# Designing an antibody Fv against a Maritimibacter DUF2147 protein

The target was a DUF2147 domain-containing protein from Maritimibacter: MPRPLPLHAILAVATTLCATAATADPYVIKGSCKLVVDGTTYLDMRDGTCPIWMENDGTGRFWINTDRDVYLGNYFAEVSPAGDGTAQAHWNGTPGATHAQGYLGDDLTMGAGGCWTGKRVTVCAAR

The starting heavy (HC) and light (LC) chains, each numbered sequentially, were: VH: EVQLVQSGAEVKKPGASVKVSCKASGYSLTEHTMHWVRQAPGQGLEWMGRIKGYSGSTNYAQKFQGRVTMTRDTSISTAYMELSRLRSDDTAVYYCARSNLSYWGQGTLVTVSS VL: QSVLTQPPSVSEAPRQRVTISCSGSSSNIGKEHVHWYQQLPGKAPKLLIYYNNKRPAGVSDRFSGSKSGTSASLAISGLQSEDEADYYCAAWDRSLGAAVFGGGTKLTVL

Predicted starting complex, target first:
């Protein structure tokens, strides 16, 4: 006969490694990032200081060069994977703009090194 | 909170068409791709295609090419899937799901019977 | 026949561990990420694991995923009666230009 499961065993699981990840909260890592738009490099941060803000809602959406808590006063970009091997991207386009209104296409594909590449854009994020 | 609310169940005759709606809230349709997946009674999940929210660009599974049309109206935050020339084996629950298949609508039962 | 192959059913006792396999090819799992879905009876599928091994918020760490070559595995530890569901793996398939699912695995907790 199956035993009843103790209720408190379910609660103990909620306090694991990524506490913010268990609650749908986005999280920030620091790493390298690159942003190329229309042939111009706007970000090329190789020193491990680039904030990369990761959604944790199953989409795989992320932002480079912003953590949404600290505005850096420079360019940032967002990549939103579609689930079909492609992604859509946006960027702020202007230093000081606080949201990514600049459409960069929806045809980005992922290559090696954490880079998404489309006709107009390359967005890279890595630890 | 992201929600996807689909239109109600439909009963159709063979040869008819059905158009299922999926109203999104909690995000802008232009930010994500919408997928459509169906599940025949007692069967597994079958991908039908997707529409990109910003561009409206579509990609359909080969099986449905020529019978399915996916559209969206960003002004009312609603995606649509239309399946034409219905057959009895199109009886299924039809789901919308936001990229990356992370949020799902409640499903719409479409029954095709004569 | 589904493009990805899963066992049709698995069963195990409460508090034990079970794995569900998912076998694909170089055109899907070999080159693309694997995602896992839980479908409770009468409910829409719910994302359980994405990008091979990541858990979205609200999913217990009793669930874990892995991928090796053209195969993937979902592991569930500390089995509970509420884990009884159908489980599907999914991936993009480059040759078909389509998302593909496994046939589903029914988990029974004895």
């Amino acid at each position: 006969m199956p035993r009843p499961l103790p209720l408190h065993a379910i609660l103990a699981v909620a306090t694991t490694l990524c506490a913010t990840a268990a609650t749908a909260d986005p999280y920030v890592i620091k790493g390298s990032c690159k942003l190329v738009v229309d042939g111009t490099t706007y970000l090329d941060m190789r020193d491990g200081t680039c904030p990369i803000w990761m959604e944790n809602d199953g989409t795989g959406r992320f932002w480079i060069n912003t953590d949404r808590d600290v505005y850096l006063g420079n360019y940032f970009a967002e990549v939103s994977p579609a689930g079909d091997g492609t992604a859509q991207a946006h960027w702020n386009g202007t230093p000081g703009a606080t949201h990514a209104q600049g459409y960069l296409g929806d045809d980005l594909t992922m290559g090696a090194g954490g880079c998404w590449t489309g006709k107009r854009v390359t967005v890279c994020a890595a630890r | 909170e992201v929600q996807l609310v689909q239109s109600g169940a439909e009963v159709k005759k063979p040869g008819a068409s059905v158009k299922v709606s999926c109203k999104a809230s909690g995000y802008s349709l232009t930010e994500h791709t919408m997928h459509w997946v169906r599940q025949a009674p007692g069967q597994g999940l079958e991908w039908m295609g997707r529409i990109k929210g910003y561009s409206g660009s579509t990609n359909y599974a080969q099986k449905f090419q020529g019978r399915v049309t996916m559209t969206r109206d960003t002004s009312i935050s609603t995606a649509y899937m239309e399946l034409s020339r219905l057959r009895s084996d199109d009886t299924a629950v039809y789901y919308c799901a936001r990229s990356n298949l992370s949020y799902w609508g409640q499903g719409t039962l479409v029954t095709v019977s004569s | 026949q589904s493009v990805l192959t899963q066992p049709p059913s698995v069963s195990e006792a409460p508090r034990q561990r079970v794995t569900i396999s998912c076998s694909g090819s170089s055109s899907n799992i070999g080159k693309e990420h694997v995602h896992w879905y839980q479908q409770l009876p009468g409910k829409a599928p719910k994302l359980l694991i994405y990008y091979n091994n990541k858990r979205p918020a609200g999913v217990s760490d009793r669930f874990s995923g892995s991928k090796s070559g053209t195969s993937a595995s979902l592991a569930i530890s500390g089995l509970q009666s509420e884990d009884e569901a159908d489980y599907y793996c999914a991936a993009w398939d480059r040759s078909l230009g389509a998302a593909v699912f496994g046939g589903g695995t029914k988990l029974t907790v004895l």

All structures and binding outcomes here were computed, not measured.

## HC E31R and LC K54Q

On this prediction, HC E31R with LC K54Q would make binding stronger. In CDR-H1, glutamate had formed a salt bridge with target R61. In a shifted pose, arginine instead paired with target E78, lay against H90 and hydrogen-bonded to the A100 backbone. LC position 54 made no lasting contact either way, so arginine's reach and charge were the likelier cause, though not tested alone. This candidate became the working design.

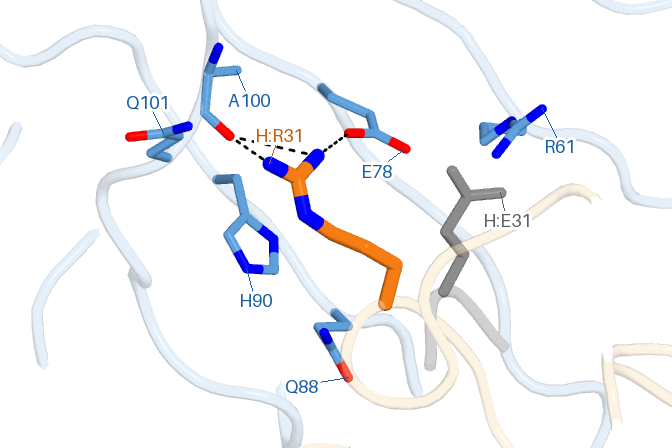
HC E31R is shown with the old side chain gray, the new one orange, and target residues including R61, E78 and H90 blue. Only one of the repeated predictions is pictured each time, with dashes for its possible hydrogen bonds; the text goes by what most predictions agree on, which may be fewer bonds.

## HC R31Q, LC Q54Y and LC R55L

The thing to know about HC R31Q, LC Q54Y and LC R55L is that they weakened the predicted interaction. Neutral glutamine lost the salt bridge to target E78, and HC H32 lost a hydrogen bond to target R61. In CDR-L2, only glancing contacts came and went.

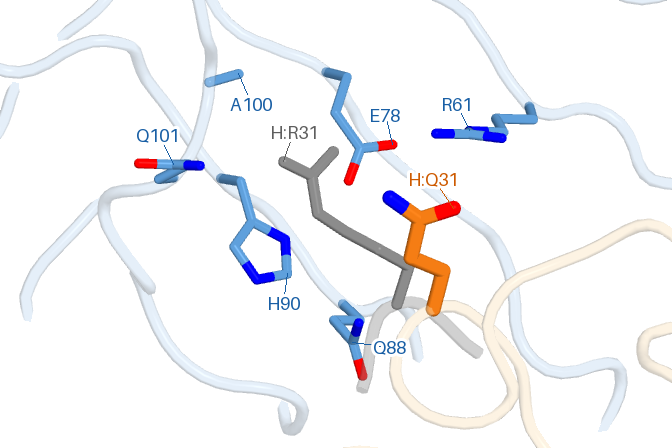
HC R31Q is shown with target R61, E78 and H90.

## LC Y50Q, Y51S and P56I

The binder received LC Y50Q, Y51S and P56I, and predicted binding declined. Glutamine still met target G58, but serine made no lasting contact, and isoleucine only grazed target D57, where proline had rested. LC A57 lost its backbone hydrogen bond to target N56, suggesting a poorer seat on that loop.

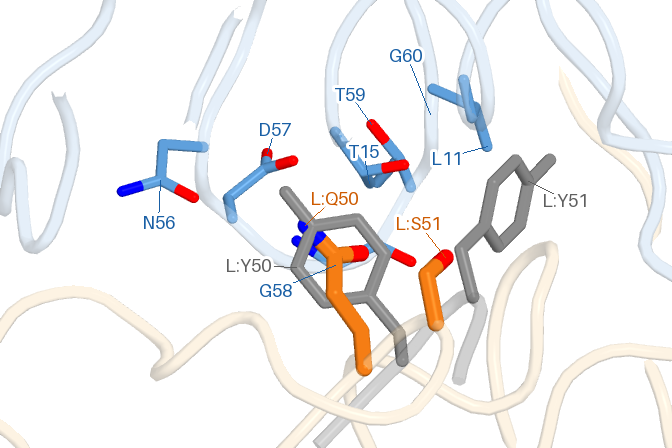
LC Y50Q and Y51S are shown beside target N56 through G60.

## HC R31Q and Y54F

With HC R31Q and Y54F engineered in, the target was expected to find the binder a looser partner. Phenylalanine in CDR-H2 preserved the contact with target Y103, whereas glutamine again gave up target E78, H90 and A100, making it the likelier cause.

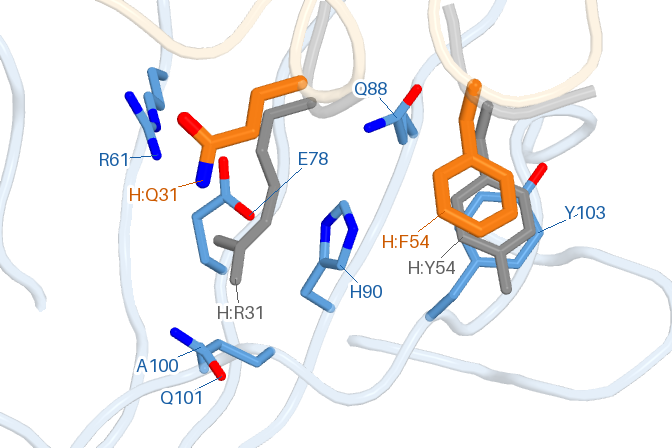
HC R31Q and Y54F are shown with target E78, H90 and Y103.

## HC R31I, K52H and N100T

On this prediction, HC R31I, K52H and N100T would make binding far weaker. No reliable pose emerged, leaving the new contacts unknown. All three heavy-chain CDRs lost a hydrogen-bonding side chain: besides the arginine, lysine had bonded to target T86 and the D106 backbone, and asparagine to the target G58 backbone.

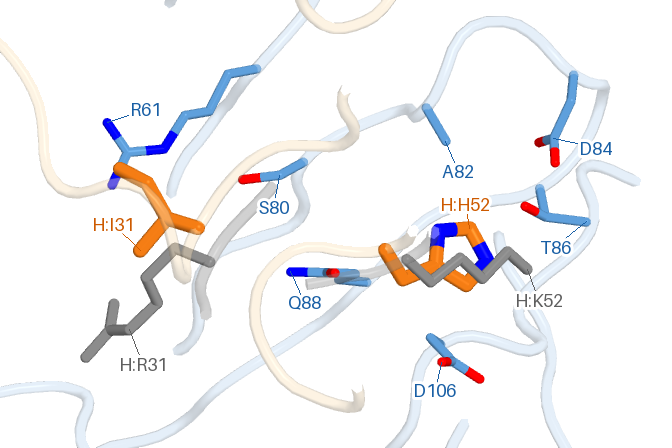
HC R31I and K52H are shown with target R61, T86 and D106.

## HC K52Y and LC H33G

HC K52Y with LC H33G greatly weakened the modelled interaction. Tyrosine kept a hydrogen bond to target T86 but lost the one to the D106 backbone, while glycine dropped a faint contact with target R3. The pose moved, breaking bonds to target R61 and N56. Lysine's slender, charged side chain may have suited this acidic neighborhood better.

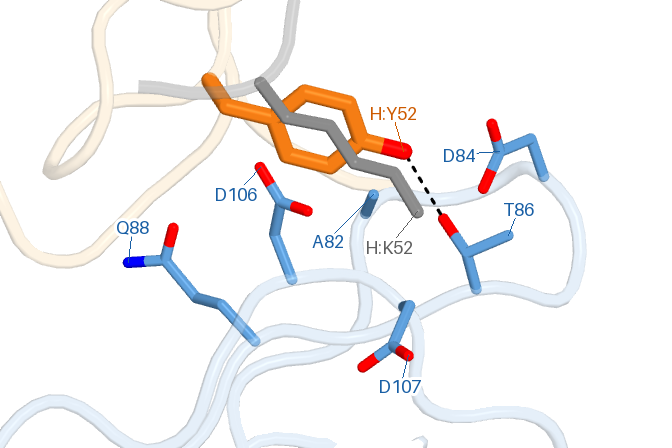
HC K52Y is shown with target A82, T86 and D106.

## HC R31Q and S102T

The changes were HC R31Q and S102T, and the predicted outcome was a decline. Threonine in CDR-H3 added contact with target T59, but HC N100 lost its backbone bond to target A82. As in both earlier R31Q candidates, the salt bridge to target E78 vanished, suggesting a shared cause.

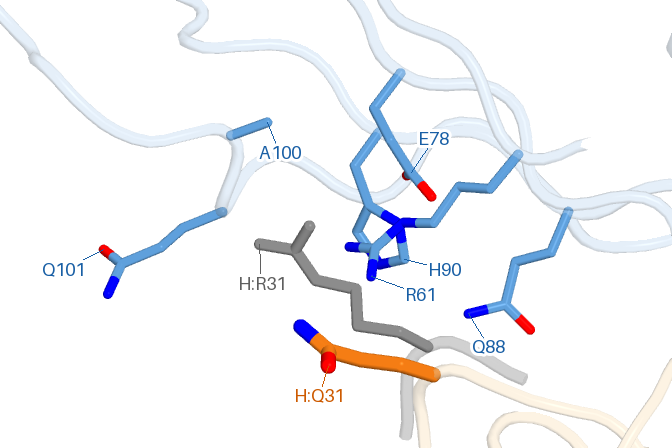
HC R31Q is shown with target R61, E78 and Q88.

## HC T33R, LC Y50W and LC Y51L

Carrying HC T33R, LC Y50W and LC Y51L, the binder was predicted to be a far looser partner. HC T33 had rested on target A82, and LC Y50 on target G58. Larger replacements may have crowded these small residues, but there was no dependable pose to confirm it.

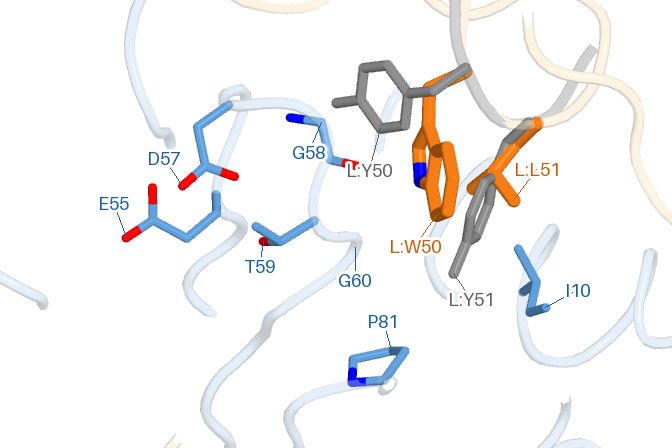
LC Y50W and Y51L are overlaid on the earlier design's pose, near target G58, G60 and P81.

## HC Y54W and LC Y51F

On this prediction, HC Y54W with LC Y51F would make binding much weaker. Tryptophan left target Y103 for Q88 and D106, and phenylalanine settled against target G60 and P81. In the shifted pose, HC T30 lost its bond to target Q88, and HC R31 lost target H90 and A100. Those losses apparently outweighed several new polar contacts.

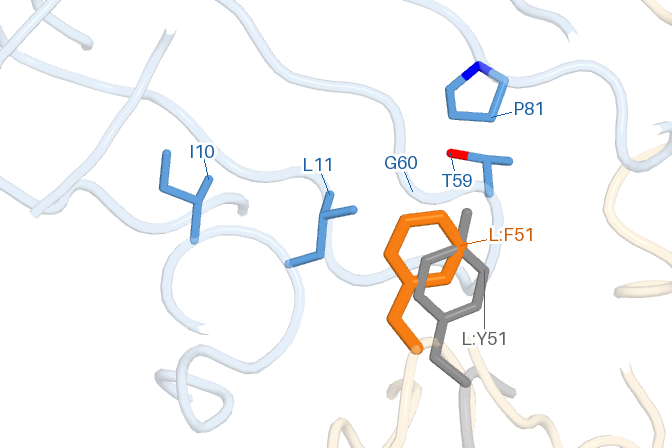
LC Y51F is shown with target T59, G60 and P81.

## HC S99Y and LC Q54N

The thing to know about HC S99Y with LC Q54N is that the pair weakened the computed interaction. Serine in CDR-H3 had touched target A82; tyrosine lay against T59 and R61 instead. Asparagine bonded to the target A19 backbone, but HC H32 and N100 lost their bonds to target R61 and A82, perhaps displaced by the ring.

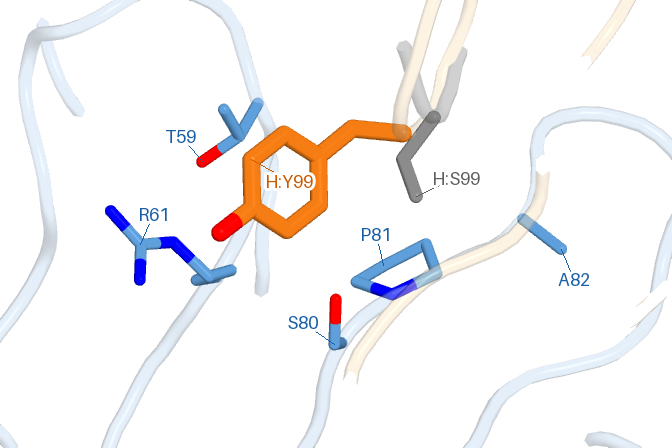
HC S99Y is shown with target T59, R61 and A82.

## HC R31L and K52R

The binder received HC R31L and K52R, and predicted binding declined steeply, with no trustworthy pose. Leucine could not form the salt bridge to target E78. Arginine preserved the charge at HC position 52, but perhaps not lysine's fit against target T86 and D106.

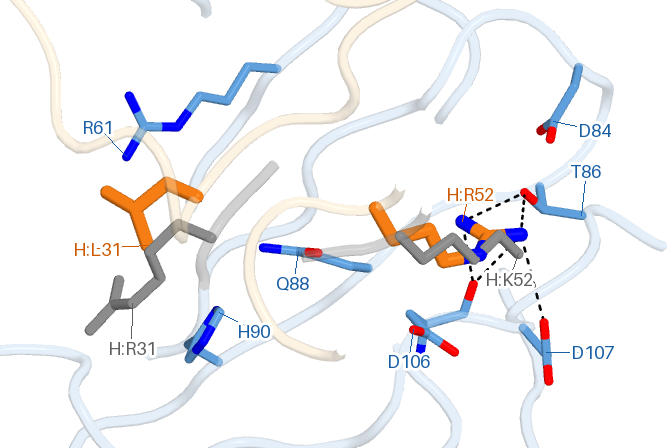
HC R31L and K52R are shown with target H90, T86 and D106.

## HC R31E, HC K52R and LC H33N

With HC R31E, HC K52R and LC H33N, the target was expected to find the binder a much looser partner. The complex could not be placed reliably. The reversion put a negative charge where arginine had paired with target E78, although K52R, shared with the previous candidate, may also have contributed.

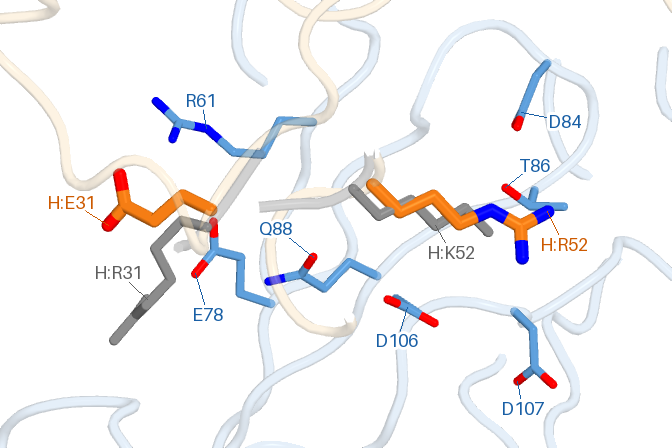
HC R31E and K52R are overlaid on the earlier design's pose, near target E78, T86 and D106.

## HC T30S and S102P

On this prediction, HC T30S and S102P would make binding weaker. Serine retained the backbone bond to target Q88, and proline touched target T59 as well as G58. However, HC N100 lost its backbone bond to target A82, as it had with S102T, suggesting that both replacements disturbed CDR-H3.

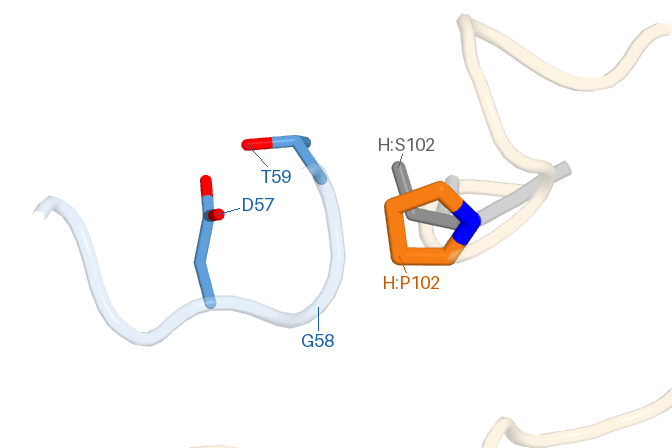
HC S102P is shown with target D57, G58 and T59.

## HC Y54E and LC H33G

HC Y54E with LC H33G strengthened the predicted interaction. As the pose shifted, glutamate kept tyrosine's contact with target Y103, hydrogen-bonded to target H90 and bonded through its backbone to Q88. A carboxylate plausibly suited that histidine better than an aromatic ring did. Glycine made no lasting contact, and its presence here pointed to K52Y as the problem in their earlier pairing. Both mutations entered the working design.

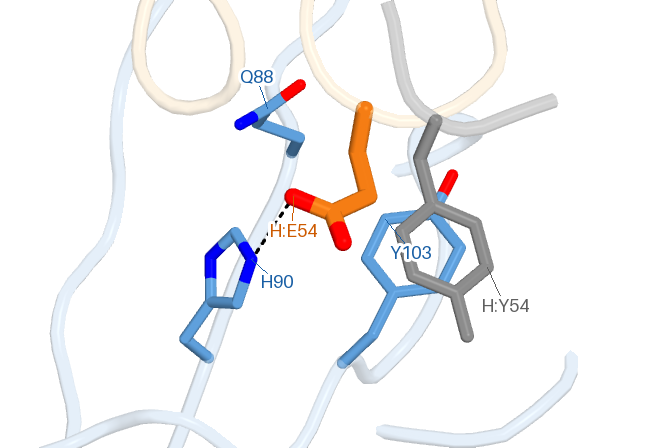
HC Y54E is shown with target Q88, H90 and Y103.

## HC S57N, LC K31S and LC E32Y

The changes were HC S57N, LC K31S and LC E32Y, and the predicted outcome was an improvement. In CDR-L1, tyrosine lay against target G85, which glutamate had only brushed; glycine's exposed backbone may have offered the ring a flat surface. Asparagine grazed target D106, serine made no lasting contact, and LC Y50 regained a hydrogen bond to target N56. No mutation was isolated, and all three joined the working design.

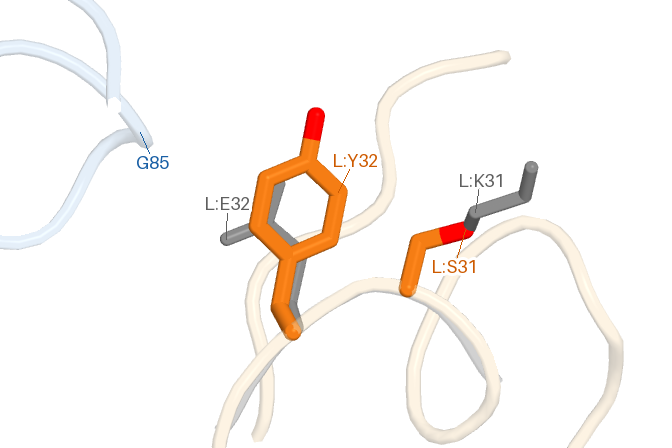
LC E32Y and K31S are shown with target G85.

## HC H35W and S99F

Carrying HC H35W and S99F, the binder was predicted to be a far looser partner. Tryptophan lost histidine's hydrogen bond to the target A82 backbone. Serine had by now rested on target T59, whereas phenylalanine covered P81 through G83. HC N100 lost its hold on target T59, A82 and G83, probably crowded out by the larger rings.

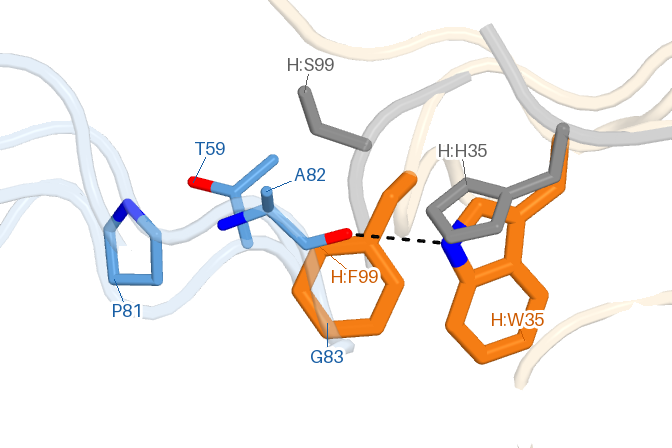
HC H35W and S99F are shown near target P81, A82 and G83, with the old binder overlaid on the new pose.

## The final design and what the target wants

The best design carried HC E31R, Y54E and S57N with LC K31S, E32Y, H33G and K54Q. It was predicted to bind far better than the start, with a confidently modelled interface.

Its sequences were: VH: EVQLVQSGAEVKKPGASVKVSCKASGYSLTRHTMHWVRQAPGQGLEWMGRIKGESGNTNYAQKFQGRVTMTRDTSISTAYMELSRLRSDDTAVYYCARSNLSYWGQGTLVTVSS VL: QSVLTQPPSVSEAPRQRVTISCSGSSSNIGSYGVHWYQQLPGKAPKLLIYYNNQRPAGVSDRFSGSKSGTSASLAISGLQSEDEADYYCAAWDRSLGAAVFGGGTKLTVL

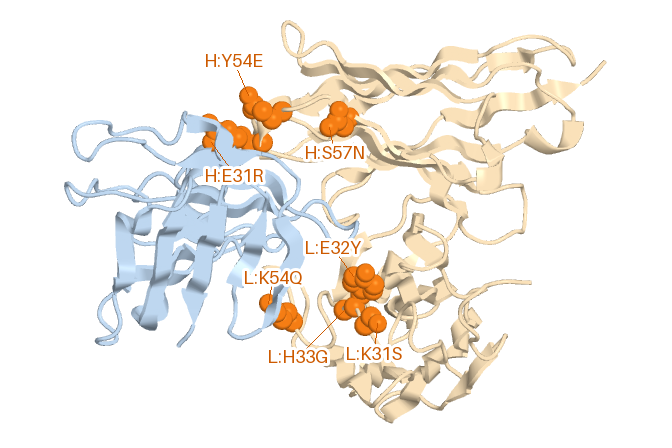
The whole complex is shown with the target pale blue, the binder pale orange and the mutated side chains as orange spheres.

Along the target's strands, the predictions favored matched polar side chains: arginine at HC 31 to reach target E78, despite nearby R61, and glutamate at HC 54 beside target H90. They also favored lysine at HC 52 for target T86 and D106. Every candidate replacing it fared far worse, though always with other mutations.

Against the target's loops at N56 to G60 and A82 to G85, they favored keeping the compact, polar HC T33, H35, S99, N100 and S102, with tyrosines at LC 32 and 50 resting on target glycines. HC R50 and R98 formed salt bridges with target D84 and D57, and LC W92 also held target D84, but these three were never varied.

The predictions argued against neutral or acidic residues at HC 31, bulky ones at HC 33, 35 and 99, and extra packing gained at the cost of hydrogen bonds to the target's backbone.